# Reading an antibody interface, one mutant at a time

Today's target is the medium subunit of the propanediol utilization dehydratase from Clostridium; the chain shown may be a single domain of it. The binder is an antibody Fv, a VH paired with a VL. Every structure and binding effect below, however plausible, is computed, a prediction and not a measurement.

Target sequence: MDQSVLVERITQLVIEELKNNNKVSLDNLFQRAIEEKEAEIGDGKDEVVIGISPTFNQEVKQTLSGANHKDVIKEIVAGIEEEGLKARVIKVFTSADVAFIGKEAATLSGSGIGIGLQAKGTAVIHQKDLYPLSNLELFPQAPLIDLKTYRNIGKNAAKYAKLDNPIPIRVKSDCMSRPKFQVKAALFHIKDTEKVVRGAKSIEISLEELI

Starting design: VH: QVQLQQSGADLVRPGASVKLSCTASGFSITSLPMHWVKQRPEQGLEWIGRIDPGNGDTKYAPKFQDKATLTADTSSNTAYLQLSSLTSEDTAVYYCGRDLVPYSWGQGTTLTVSS VL: DIVMTQSQKLMSTSVGDRVSITCKASQIIINDLAWYQQKPGQSPKPLIYLAFLRNTGVPDRFTGSGSGTDFTLTINNVQSDDLADYFCLQDYDDRWTFGAGTKLELK

Here is the predicted structure of the unmutated complex.
């Protein structure tokens, strides 16, 4: 990375952190500037964008169902590729809410189809023309979502991108009523909400480095 | 900050009963289950049981079913372990611990059962 | 009844090394696994909960991994202060079950 580009990028990150009234860590900002590329709107209609929450595969490494985050992404990507489309991964910092993460992914997707994914494993299939709190499919019961289901989420997202009418994926709904799972879900979610930065740009995540 | 303060060391005779205490600060004991653990000298950790102070529900390891009684006083934010019919096998350090997020343990109470 | 097995009872290491301590559950416990450190005469100190989340004050050189039945505590850049007994604990079935422990000592 050219030194002048690096300096400009660090300056913008500092300005964003100060505007958002966040604590500024110079070491953290240097690391972000070196490793991060701002996510751009895709131009290919053959793509699905996967939006991940701030702590996905970093501080939080597994979903509530015990699936490793790298394996979750591998399966979603496999499902998308099985339907003949390509996947991109972005990290979203402006919200920890799965619907807003999914909307961001859909907005940056050339097909207009995106997947939102929280660190705890809650997922959404979204479309750029829907209201942020809407969705094509919602998967709120993270403890019940296994790797096979994540693969099917990728398949269905790709089918929506092709303007097909896929059969919606069914997931049981009763697990989240148990108090222990509610406590665990809150713990995972707090990790994501602690890293929300209002106004921060989404970043591209290298699929080769992630998988 | 979360702390669990246990009662001091105790020396008791065989056949007696004892009640050990564990007082929480920085959180309400009604929010999460409270657990009790036994550790004999040079031995591993043994789970005694847990109490949900919000509703008084208890669960015990089979070994301690007839030995231990768990209670809680929510007004004093304190959990209790009562041990009955003490023998030399009950000589150990006893710990209280909070369930989940993040786990916190008391400093331990040494119980000595000696004639 | 869930049994937690720590197959190594003793591990010898040097300051600066990377060590991995394993724990195996007799059935799937998803990520309901915690790691504890205990030094002689002290209470157990919580390190890791939910298989991979560090407790407050625990250095980044301690990491937890695994899910299902096979779990690992990794200590990078071992310090002399890290020499202790390490226990796993499961809380999946509303009970606590402990591994027998792994003692970490200097060569």
């Amino acid at each position: 990375m050219d030194q002048s580009v690096l300096v400009e990028r660090i300056t913008q990150l500092v300005i964003e952190e100060l505007k958002n009234n966040n604590k500024v860590s110079l070491d953290n900002l240097f690391q972000r500037a070196i490793e991060e590329k701002e996510a751009e709107i895709g131009d290919g209609k053959d793509e699905v964008v996967i939006g991940i929450s701030p702590t996905f595969n970093q501080e939080v490494k597994q979903t509530l169902s015990g699936a490793n985050h790298k394996d979750v992404i591998k399966e979603i990507v496999a499902g998308i590729e099985e339907e003949g489309l390509k996947a991109r991964v972005i990290k979203v910092f402006t919200s920890a809410d799965v619907a807003f993460i999914g909307k961001e992914a859909a907005t940056l997707s050339g097909s207009g189809i995106g997947i939102g994914l929280q660190a705890k494993g809650t997922a959404v299939i979204h479309q750029k023309d829907l209201y942020p709190l809407s969705n094509l499919e919602l998967f709120p019961q993270a403890p019940l979502i296994d790797l096979k289901t994540y693969r099917n989420i990728g398949k269905n997202a790709a089918k929506y991108a092709k303007l097909d009418n896929p059969i919606p994926i069914r997931v049981k709904s009763d697990c989240m009523s148990r108090p222990k799972f509610q406590v665990k879900a809150a713990l995972f979610h707090i990790k994501d909400t602690e890293k929300v930065v209002r106004g921060a740009k989404s970043i591209e995540i290298s699929l080769e480095e992630l998988i | 900050q979360v702390q669990l303060q246990q009662s001091g060391a105790d020396l008791v005779r065989p056949g007696a009963s004892v009640k050990l205490s564990c007082t929480a600060s920085g959180f309400s004991i009604t929010s999460l289950p409270m657990h009790w653990v036994k550790q004999r000298p040079e031995q591993g950790l043994e789970w005694i049981g847990r109490i949900d102070p919000g509703n008084g529900d208890t669960k015990y390891a089979p070994k301690f079913q007839d030995k231990a009684t768990l209670t809680a006083d929510t007004s004093s934010n304190t959990a209790y372990l009562q041990l009955s019919s003490l023998t030399s096998e009950d000589t150990a350090v006893y710990y209280c611990g909070r369930d989940l997020v993040p786990y916190s343990w008391g400093q331990g109470t040494t119980l000595t059962v000696s004639s | 009844d869930i049994v937690m097995t720590q197959s190594q009872k003793l591990m010898s290491t040097s300051v600066g090394d990377r060590v991995s301590i394993t724990c195996k559950a007799s059935q799937i416990i998803i990520n309901d696994l915690a790691w504890y450190q205990q030094k002689p005469g002290q209470s157990p100190k919580p390190l890791i909960y939910l298989a991979f989340l560090r407790n407050t004050g625990v250095p980044d050189r301690f990491t937890g991994s695994g899910s299902g039945t096979d779990f690992t505590l990794t200590i990078n850049n071992v310090q002399s202060d890290d020499l202790a007994d390490y226990f796993c604990l499961q809380d999946y079935d509303d009970r606590w079950t402990f591994g027998a422990g792994t003692k970490l000592e200097l060569k």

Residues are numbered sequentially along each chain. How does the starting design sit? VL does most of the visible work. In its first CDR, Ile30 packs against target Ser65, Asn31 hydrogen-bonds to target Gln62 and the backbone of Thr63, and Asp32 forms salt bridges with target Lys180 and Lys184. In the second, Leu50 lies on target Lys184 and Phe188, while Phe52 covers Val60, Lys61, Gln62 and Phe188. In the third, Asp91 pairs with target Lys180. VH adds Leu100 and Val101 from its third CDR, against target Val183 and Leu187. This is the first baseline; a mutant replaces it only by being predicted to bind better.

## 1. VH V101A / VL I30G

Q: Two mutations trim apolar side chains: VH Val101, which packs on target Leu187, and VL Ile30, which rests on target Ser65. Would one anticipate the V101A/I30G mutant to bind the target less well than the baseline?

A: Yes, weaker binding is predicted, and the baseline stays. Neither new residue is placed reliably by the model. Lost apolar surface is a likely reason, but the pair cannot say which mutation matters.

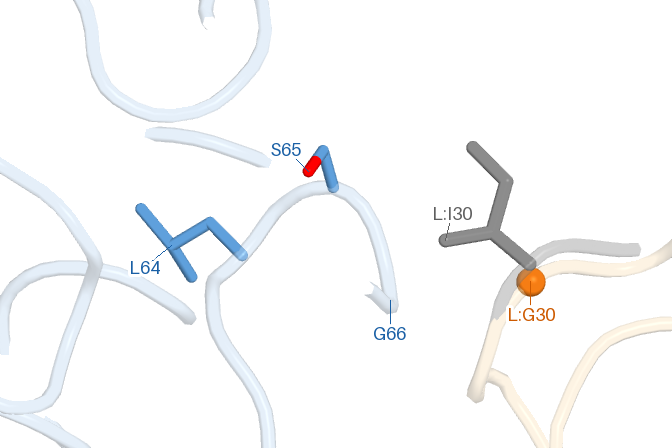
Close-up of VL I30G near target Leu64, Ser65 and Gly66, with the old side chain gray, the new one orange and the target blue. Only one of the repeated predictions is pictured each time, with dashes for its possible hydrogen bonds; the description keeps to bonds found in a majority of the models.

## 2. VL Y92R

Q: VL Tyr92, in the third CDR, makes only slight contact with target Lys180. Does Y92R leave binding intact?

A: No, it is predicted to impair binding, so the baseline is unchanged. The position of Arg92 is uncertain. A plausible reason is charge: the mutation brings a positive side chain to a neighborhood that already holds target Lys180 and Lys184.

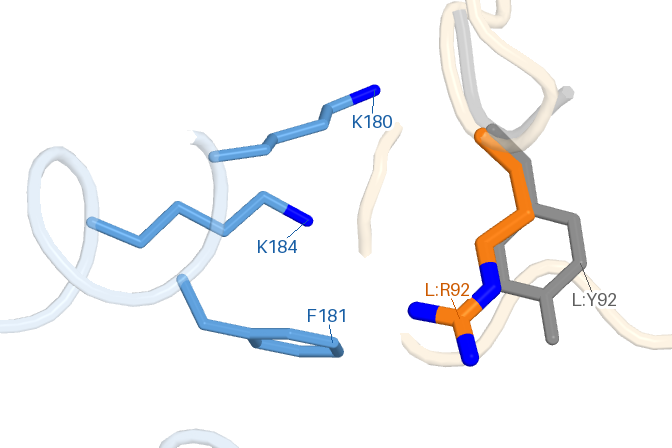
Close-up of VL Y92R, the mutant laid onto the earlier design's pose, with target Lys180, Phe181 and Lys184.

## 3. VL Y49D

Q: VL Tyr49 is a framework residue that lightly touches target Leu187 and Lys191. If Y49D goes into the binder, is the complex with the target more or less stable?

A: Much less stable, by prediction; the baseline stands. The model gives Asp49 no dependable position. Probably the loss of a large aromatic ring beside apolar Leu187 costs more than a negative charge near Lys191 can return.

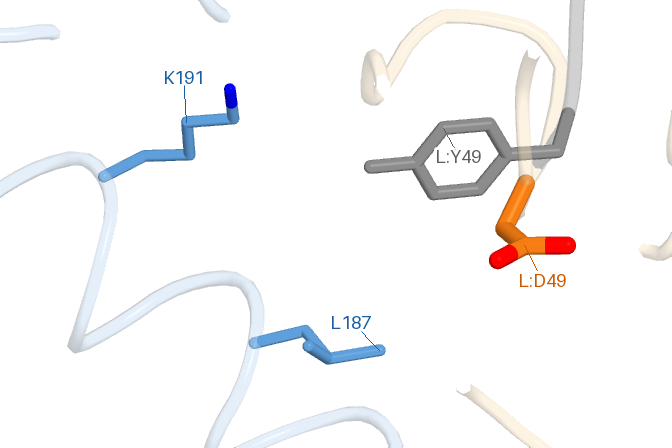
Close-up of VL Y49D with target Leu187 and Lys191.

## 4. VH D99E / V101A

Q: Both mutations fall in the third CDR of VH. Asp99 has no steady contact with the target, and Val101 packs on target Leu187. Following D99E/V101A, how does the binder compare with the baseline?

A: It is predicted to bind better, and this mutant becomes the new baseline, carrying Glu99 and Ala101 forward. Yet Glu99 still has no steady target contact, and Ala101 merely grazes Leu187. The contacts do not explain the gain; a subtle change in the loop is possible, and the credit belongs to the pair.

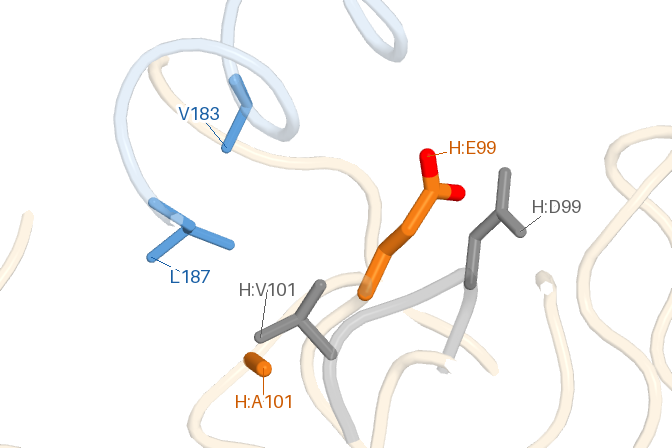
Close-up of VH V101A and D99E with target Val183 and Leu187.

## 5. VH S31D / E99D

Q: Now VH Ser31, in the first CDR, becomes Asp, while VH Glu99 returns to Asp. Neither old residue holds a steady target contact. Claim: the S31D/E99D mutant is a better binder than the baseline. Agree or disagree?

A: Disagree; it is predicted to bind worse, and the baseline remains. Neither new residue gains a steady contact, although the backbone of VL Tyr92 picks up a hydrogen bond to target Lys180. The contacts offer no reason, and the two mutations cannot be separated.

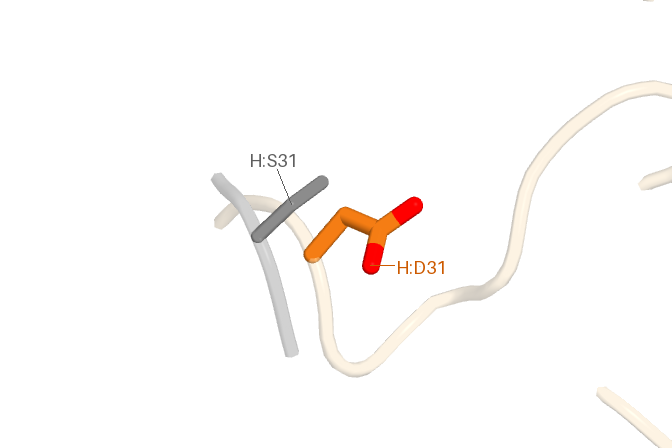
Close-up of VH S31D, with no target residue close enough to be drawn.

## 6. VL D91R

Q: VL Asp91, in the third CDR, meets target Lys180 twice, through a backbone hydrogen bond and a side-chain salt bridge. Would one anticipate the D91R mutant to bind the target less well than the baseline?

A: Yes, far weaker binding is predicted, and the baseline holds. Arg91 has no trustworthy placement. The likely reason is simple: a negative partner for Lys180 becomes a positive one, so attraction gives way to repulsion.

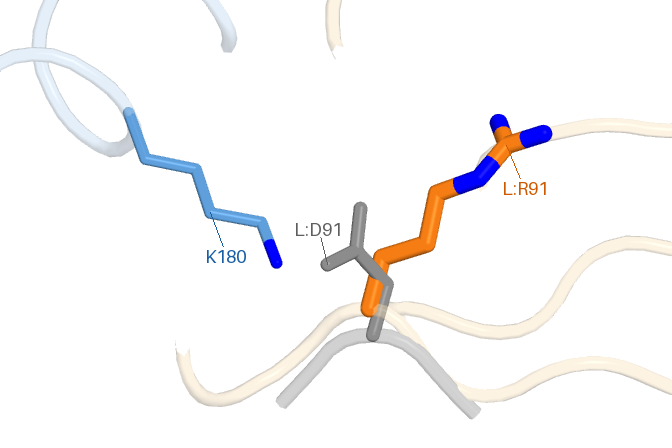
Close-up of VL D91R with target Lys180.

## 7. VL Y92R / D93K

Q: In the baseline, the backbone of VL Tyr92 hydrogen-bonds to target Arg178, and neighboring VL Asp93 has no steady contact. Does Y92R/D93K leave binding intact?

A: No, it is predicted to impair binding severely, and the baseline stays put. Arg92 lies near target Lys184, like charge beside like charge, and Lys93 just reaches Lys180. Elsewhere the Asp91 salt bridge to Lys180 disappears, as do the Asn31 hydrogen bond to Gln62 and the packing of VL Ser67 on target Gly66. Excess positive charge is the probable cause, shared between two mutations.

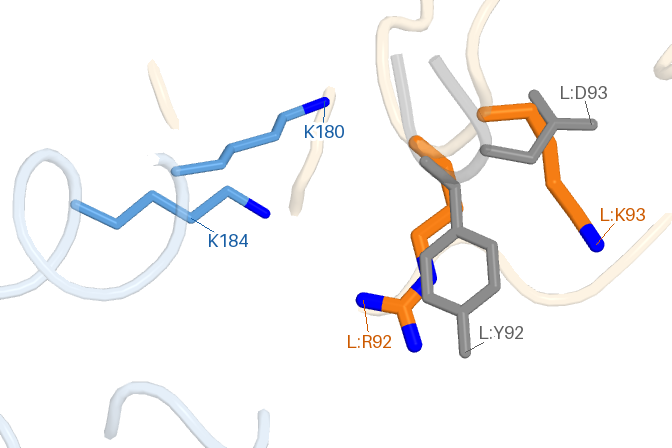
Close-up of VL Y92R and D93K with target Lys180 and Lys184.

## 8. VL L53N

Q: VL Leu53, in the second CDR, lightly touches target Glu59 and Lys191. If L53N goes into the binder, is the complex more or less stable?

A: Far less stable, by prediction; the baseline is kept. Asn53 cannot be placed with confidence. Swapping an apolar side chain for a polar one may cost useful packing, though such light contacts hardly account for so large a drop.

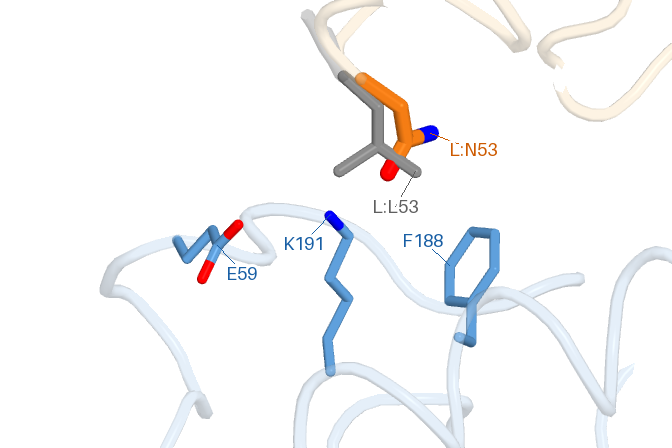
Close-up of VL L53N, the mutant laid onto the earlier design's pose, with target Glu59, Phe188 and Lys191.

## 9. VL L53Y

Q: The same Leu53, with the same light contacts to target Glu59 and Lys191, now becomes a large aromatic residue. Following L53Y, how does the binder compare with the baseline?

A: It is predicted to bind far worse, and the baseline is retained. Tyr53 packs on target Leu187 and hydrogen-bonds to its backbone, but the whole pose shifts. VL Ile30 trades Ser65 for Leu64 and Gly66; Asn31 gains Phe188 but loses its hydrogen bond to Gln62; VH Leu100 leaves Val183. Tyr's extra bulk probably forces the shift, and the new contacts do not make up for it.

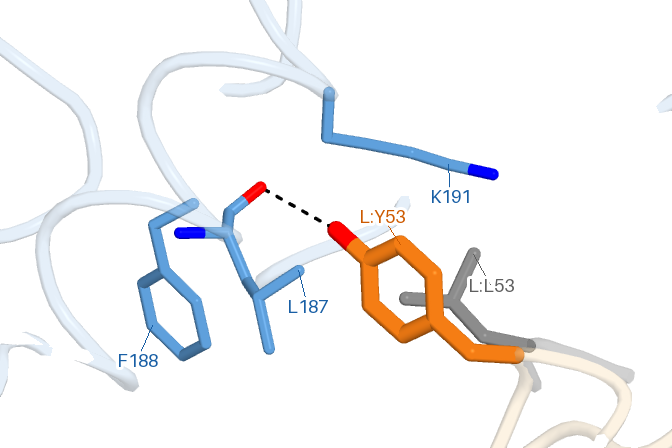
Close-up of VL L53Y, the old binder laid onto the new pose, with target Leu187, Phe188 and Lys191.

## 10. VL F52R / Y92G

Q: VL Phe52 spreads over target Val60, Lys61, Gln62 and Phe188, and the backbone of VL Tyr92 hydrogen-bonds to target Arg178. Claim: the F52R/Y92G mutant is a better binder than the baseline. Agree or disagree?

A: Disagree; it is predicted to bind far worse, and the baseline survives. Neither replacement settles into a clear position. Losing the aromatic ring at 52 and placing a positive charge near Lys61 is a likely contributor, but Gly92 may share the blame.

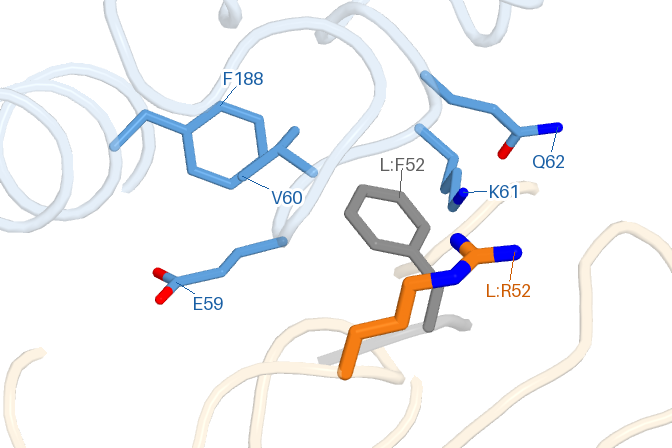
Close-up of VL F52R with target Glu59, Val60, Lys61, Gln62 and Phe188.

## 11. VL D91F / Y92Q

Q: VL Asp91 holds target Lys180 by backbone hydrogen bond and salt bridge; the backbone of VL Tyr92 bonds to target Arg178. Would one anticipate the D91F/Y92Q mutant to bind less well than the baseline?

A: Yes, weaker binding is predicted, and the baseline does not change. Phe91 and Gln92 both make backbone hydrogen bonds to Lys180, and VL Tyr49 gains packing on Leu187, while Ser67 loses its packing on Gly66. What Phe91 cannot supply is the negative charge, the likeliest loss here, although Gln92 is not excluded.

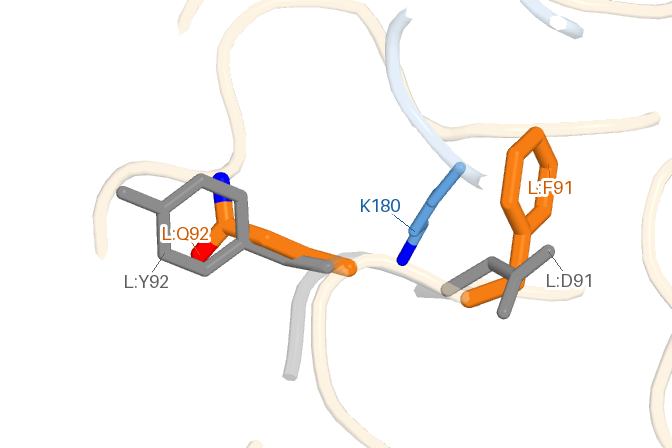
Close-up of VL D91F and Y92Q with target Lys180.

## 12. VL L50T

Q: VL Leu50, in the second CDR, packs on target Lys184 and Phe188. Does L50T leave binding intact?

A: Yes, essentially untouched, by prediction; with no gain, the baseline keeps Leu50. Thr50 still packs on Phe188 but gives up Lys184, and Ser67 loses Gly66. Perhaps the surviving contact with Phe188 is enough to hold binding level.

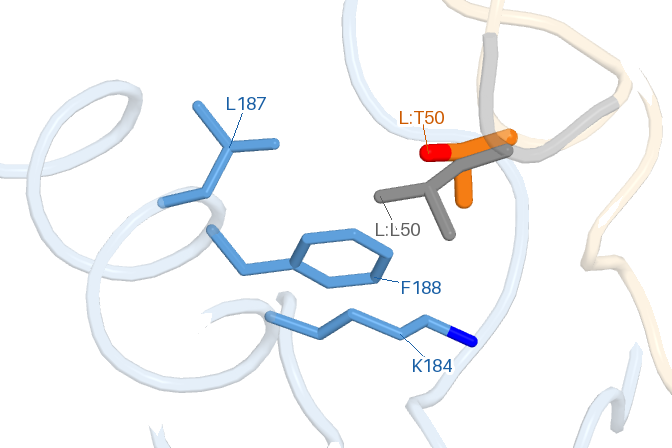
Close-up of VL L50T with target Lys184, Leu187 and Phe188.

## 13. VL N31E

Q: VL Asn31, in the first CDR, hydrogen-bonds to target Gln62 and Lys184 and to the backbone of Thr63. If N31E goes into the binder, is the complex more or less stable?

A: Much less stable, by prediction, so the baseline keeps Asn31. The model is unsure where Glu31 sits. A negative charge near Lys184 might look attractive, so charge alone does not explain the drop; losing the amide's hydrogen bonds is a possible reason.

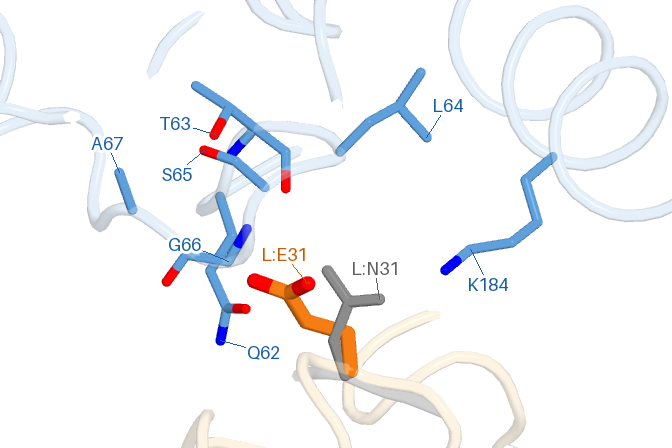
Close-up of VL N31E, the mutant laid onto the earlier design's pose, with target residues from Gln62 to Ala67 and Lys184.

## 14. VH A101V / P102I

Q: VH Ala101 grazes target Leu187, and its neighbor Pro102 has no steady contact. Following A101V/P102I, how does the binder compare with the baseline?

A: It is predicted to bind worse, and the baseline carries on. Val101 has no steady contact, while Ile102 packs on Leu187. Meanwhile VL Asn31 loses its hydrogen bond to Lys184. That loss may outweigh the added apolar contact, but the pair leaves the cause open.

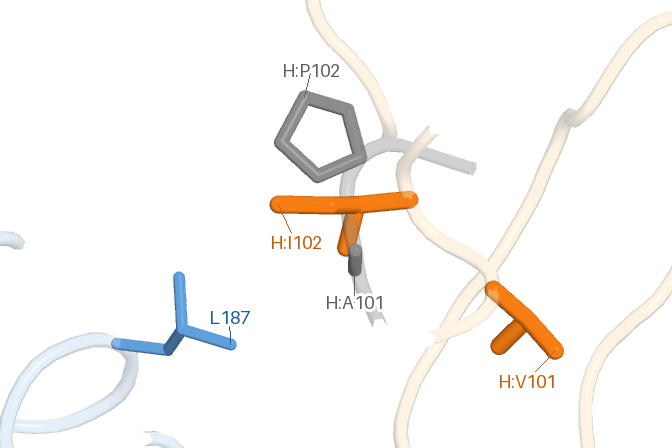
Close-up of VH P102I and A101V with target Leu187.

## 15. VL L50F

Q: Back to VL Leu50, packed on target Lys184 and Phe188. Claim: the L50F mutant is a better binder than the baseline. Agree or disagree?

A: Agree, it is predicted to bind better, and Phe50 joins the new baseline. It keeps Lys184 and Phe188 and adds packing on Leu187. A larger aromatic surface against apolar neighbors is the likely reason.

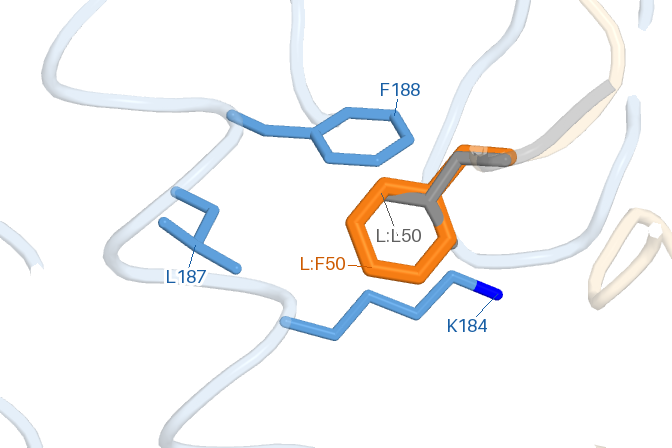
Close-up of VL L50F, the old binder laid onto the new pose, with target Lys184, Leu187 and Phe188.

## 16. VH P53A / G54K

Q: VH Pro53 and Gly54, in the second CDR, have no steady target contact. Would one anticipate the P53A/G54K mutant to bind less well than the baseline?

A: No, comparable binding is predicted, and the baseline is left as it is. Ala53 and Lys54 have no steady contact either, so this stretch probably lies too far from the target to matter much.

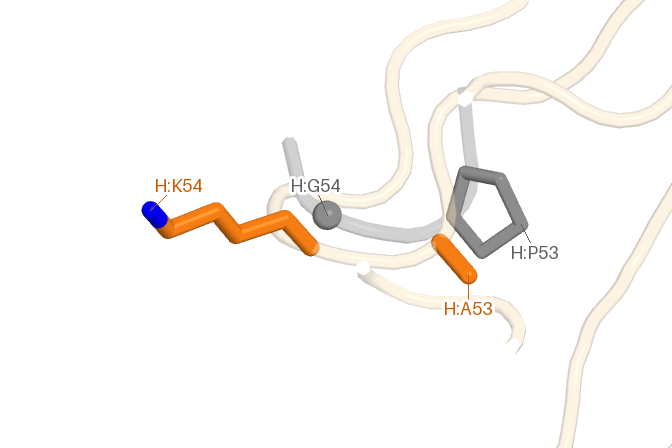
Close-up of VH G54K and P53A, with no target residue close enough to be drawn.

## What this target wants from a binder

The overall best is the starting design with VH D99E/V101A and VL L50F, predicted to bind far better than the start; its modelled interface carries moderate confidence.

Final design: VH: QVQLQQSGADLVRPGASVKLSCTASGFSITSLPMHWVKQRPEQGLEWIGRIDPGNGDTKYAPKFQDKATLTADTSSNTAYLQLSSLTSEDTAVYYCGRELAPYSWGQGTTLTVSS VL: DIVMTQSQKLMSTSVGDRVSITCKASQIIINDLAWYQQKPGQSPKPLIYFAFLRNTGVPDRFTGSGSGTDFTLTINNVQSDDLADYFCLQDYDDRWTFGAGTKLELK

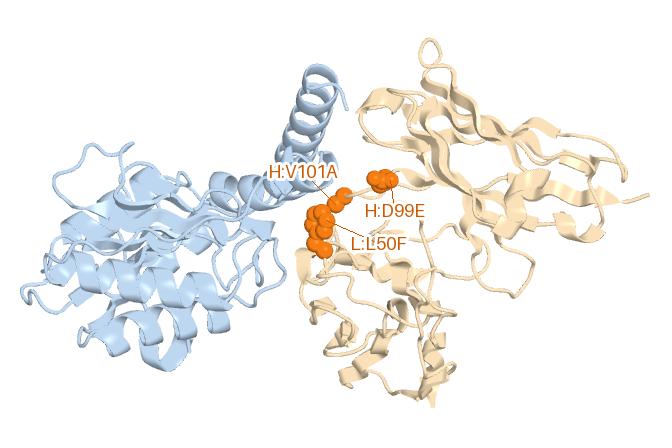
The whole final complex, target pale blue and binder pale orange, with the side chains that differ from the start as orange spheres.

What do the predictions favor? First, negative charge facing the target's lysines. VL Asp91 pairs with Lys180 and Asp32 with Lys184; Arg at 91 is heavily penalized, and added positive charge at 92 and 93 fares badly too.

Second, apolar and aromatic surface over Leu187 and Phe188. VL 50 favors Phe, though it tolerates Thr. Tyr49 is worth keeping over Asp, and Phe52 probably matters, though it was changed only alongside Tyr92. At VL 53, Leu beats both polar Asn and bulky Tyr, so fit counts as well as greasiness.

Third, VL Asn31 for its hydrogen bonds to Gln62, Lys184 and the Thr63 backbone; Glu is a poor substitute.

On VH, Glu99 with Ala101 is favored as a pair, for reasons the contacts do not show. VH Asp52 and Arg98 form modelled salt bridges with target Arg9 and Glu16, sensible to keep but untested here. VH 53 and 54 seem free to vary, at least for the one pair tried.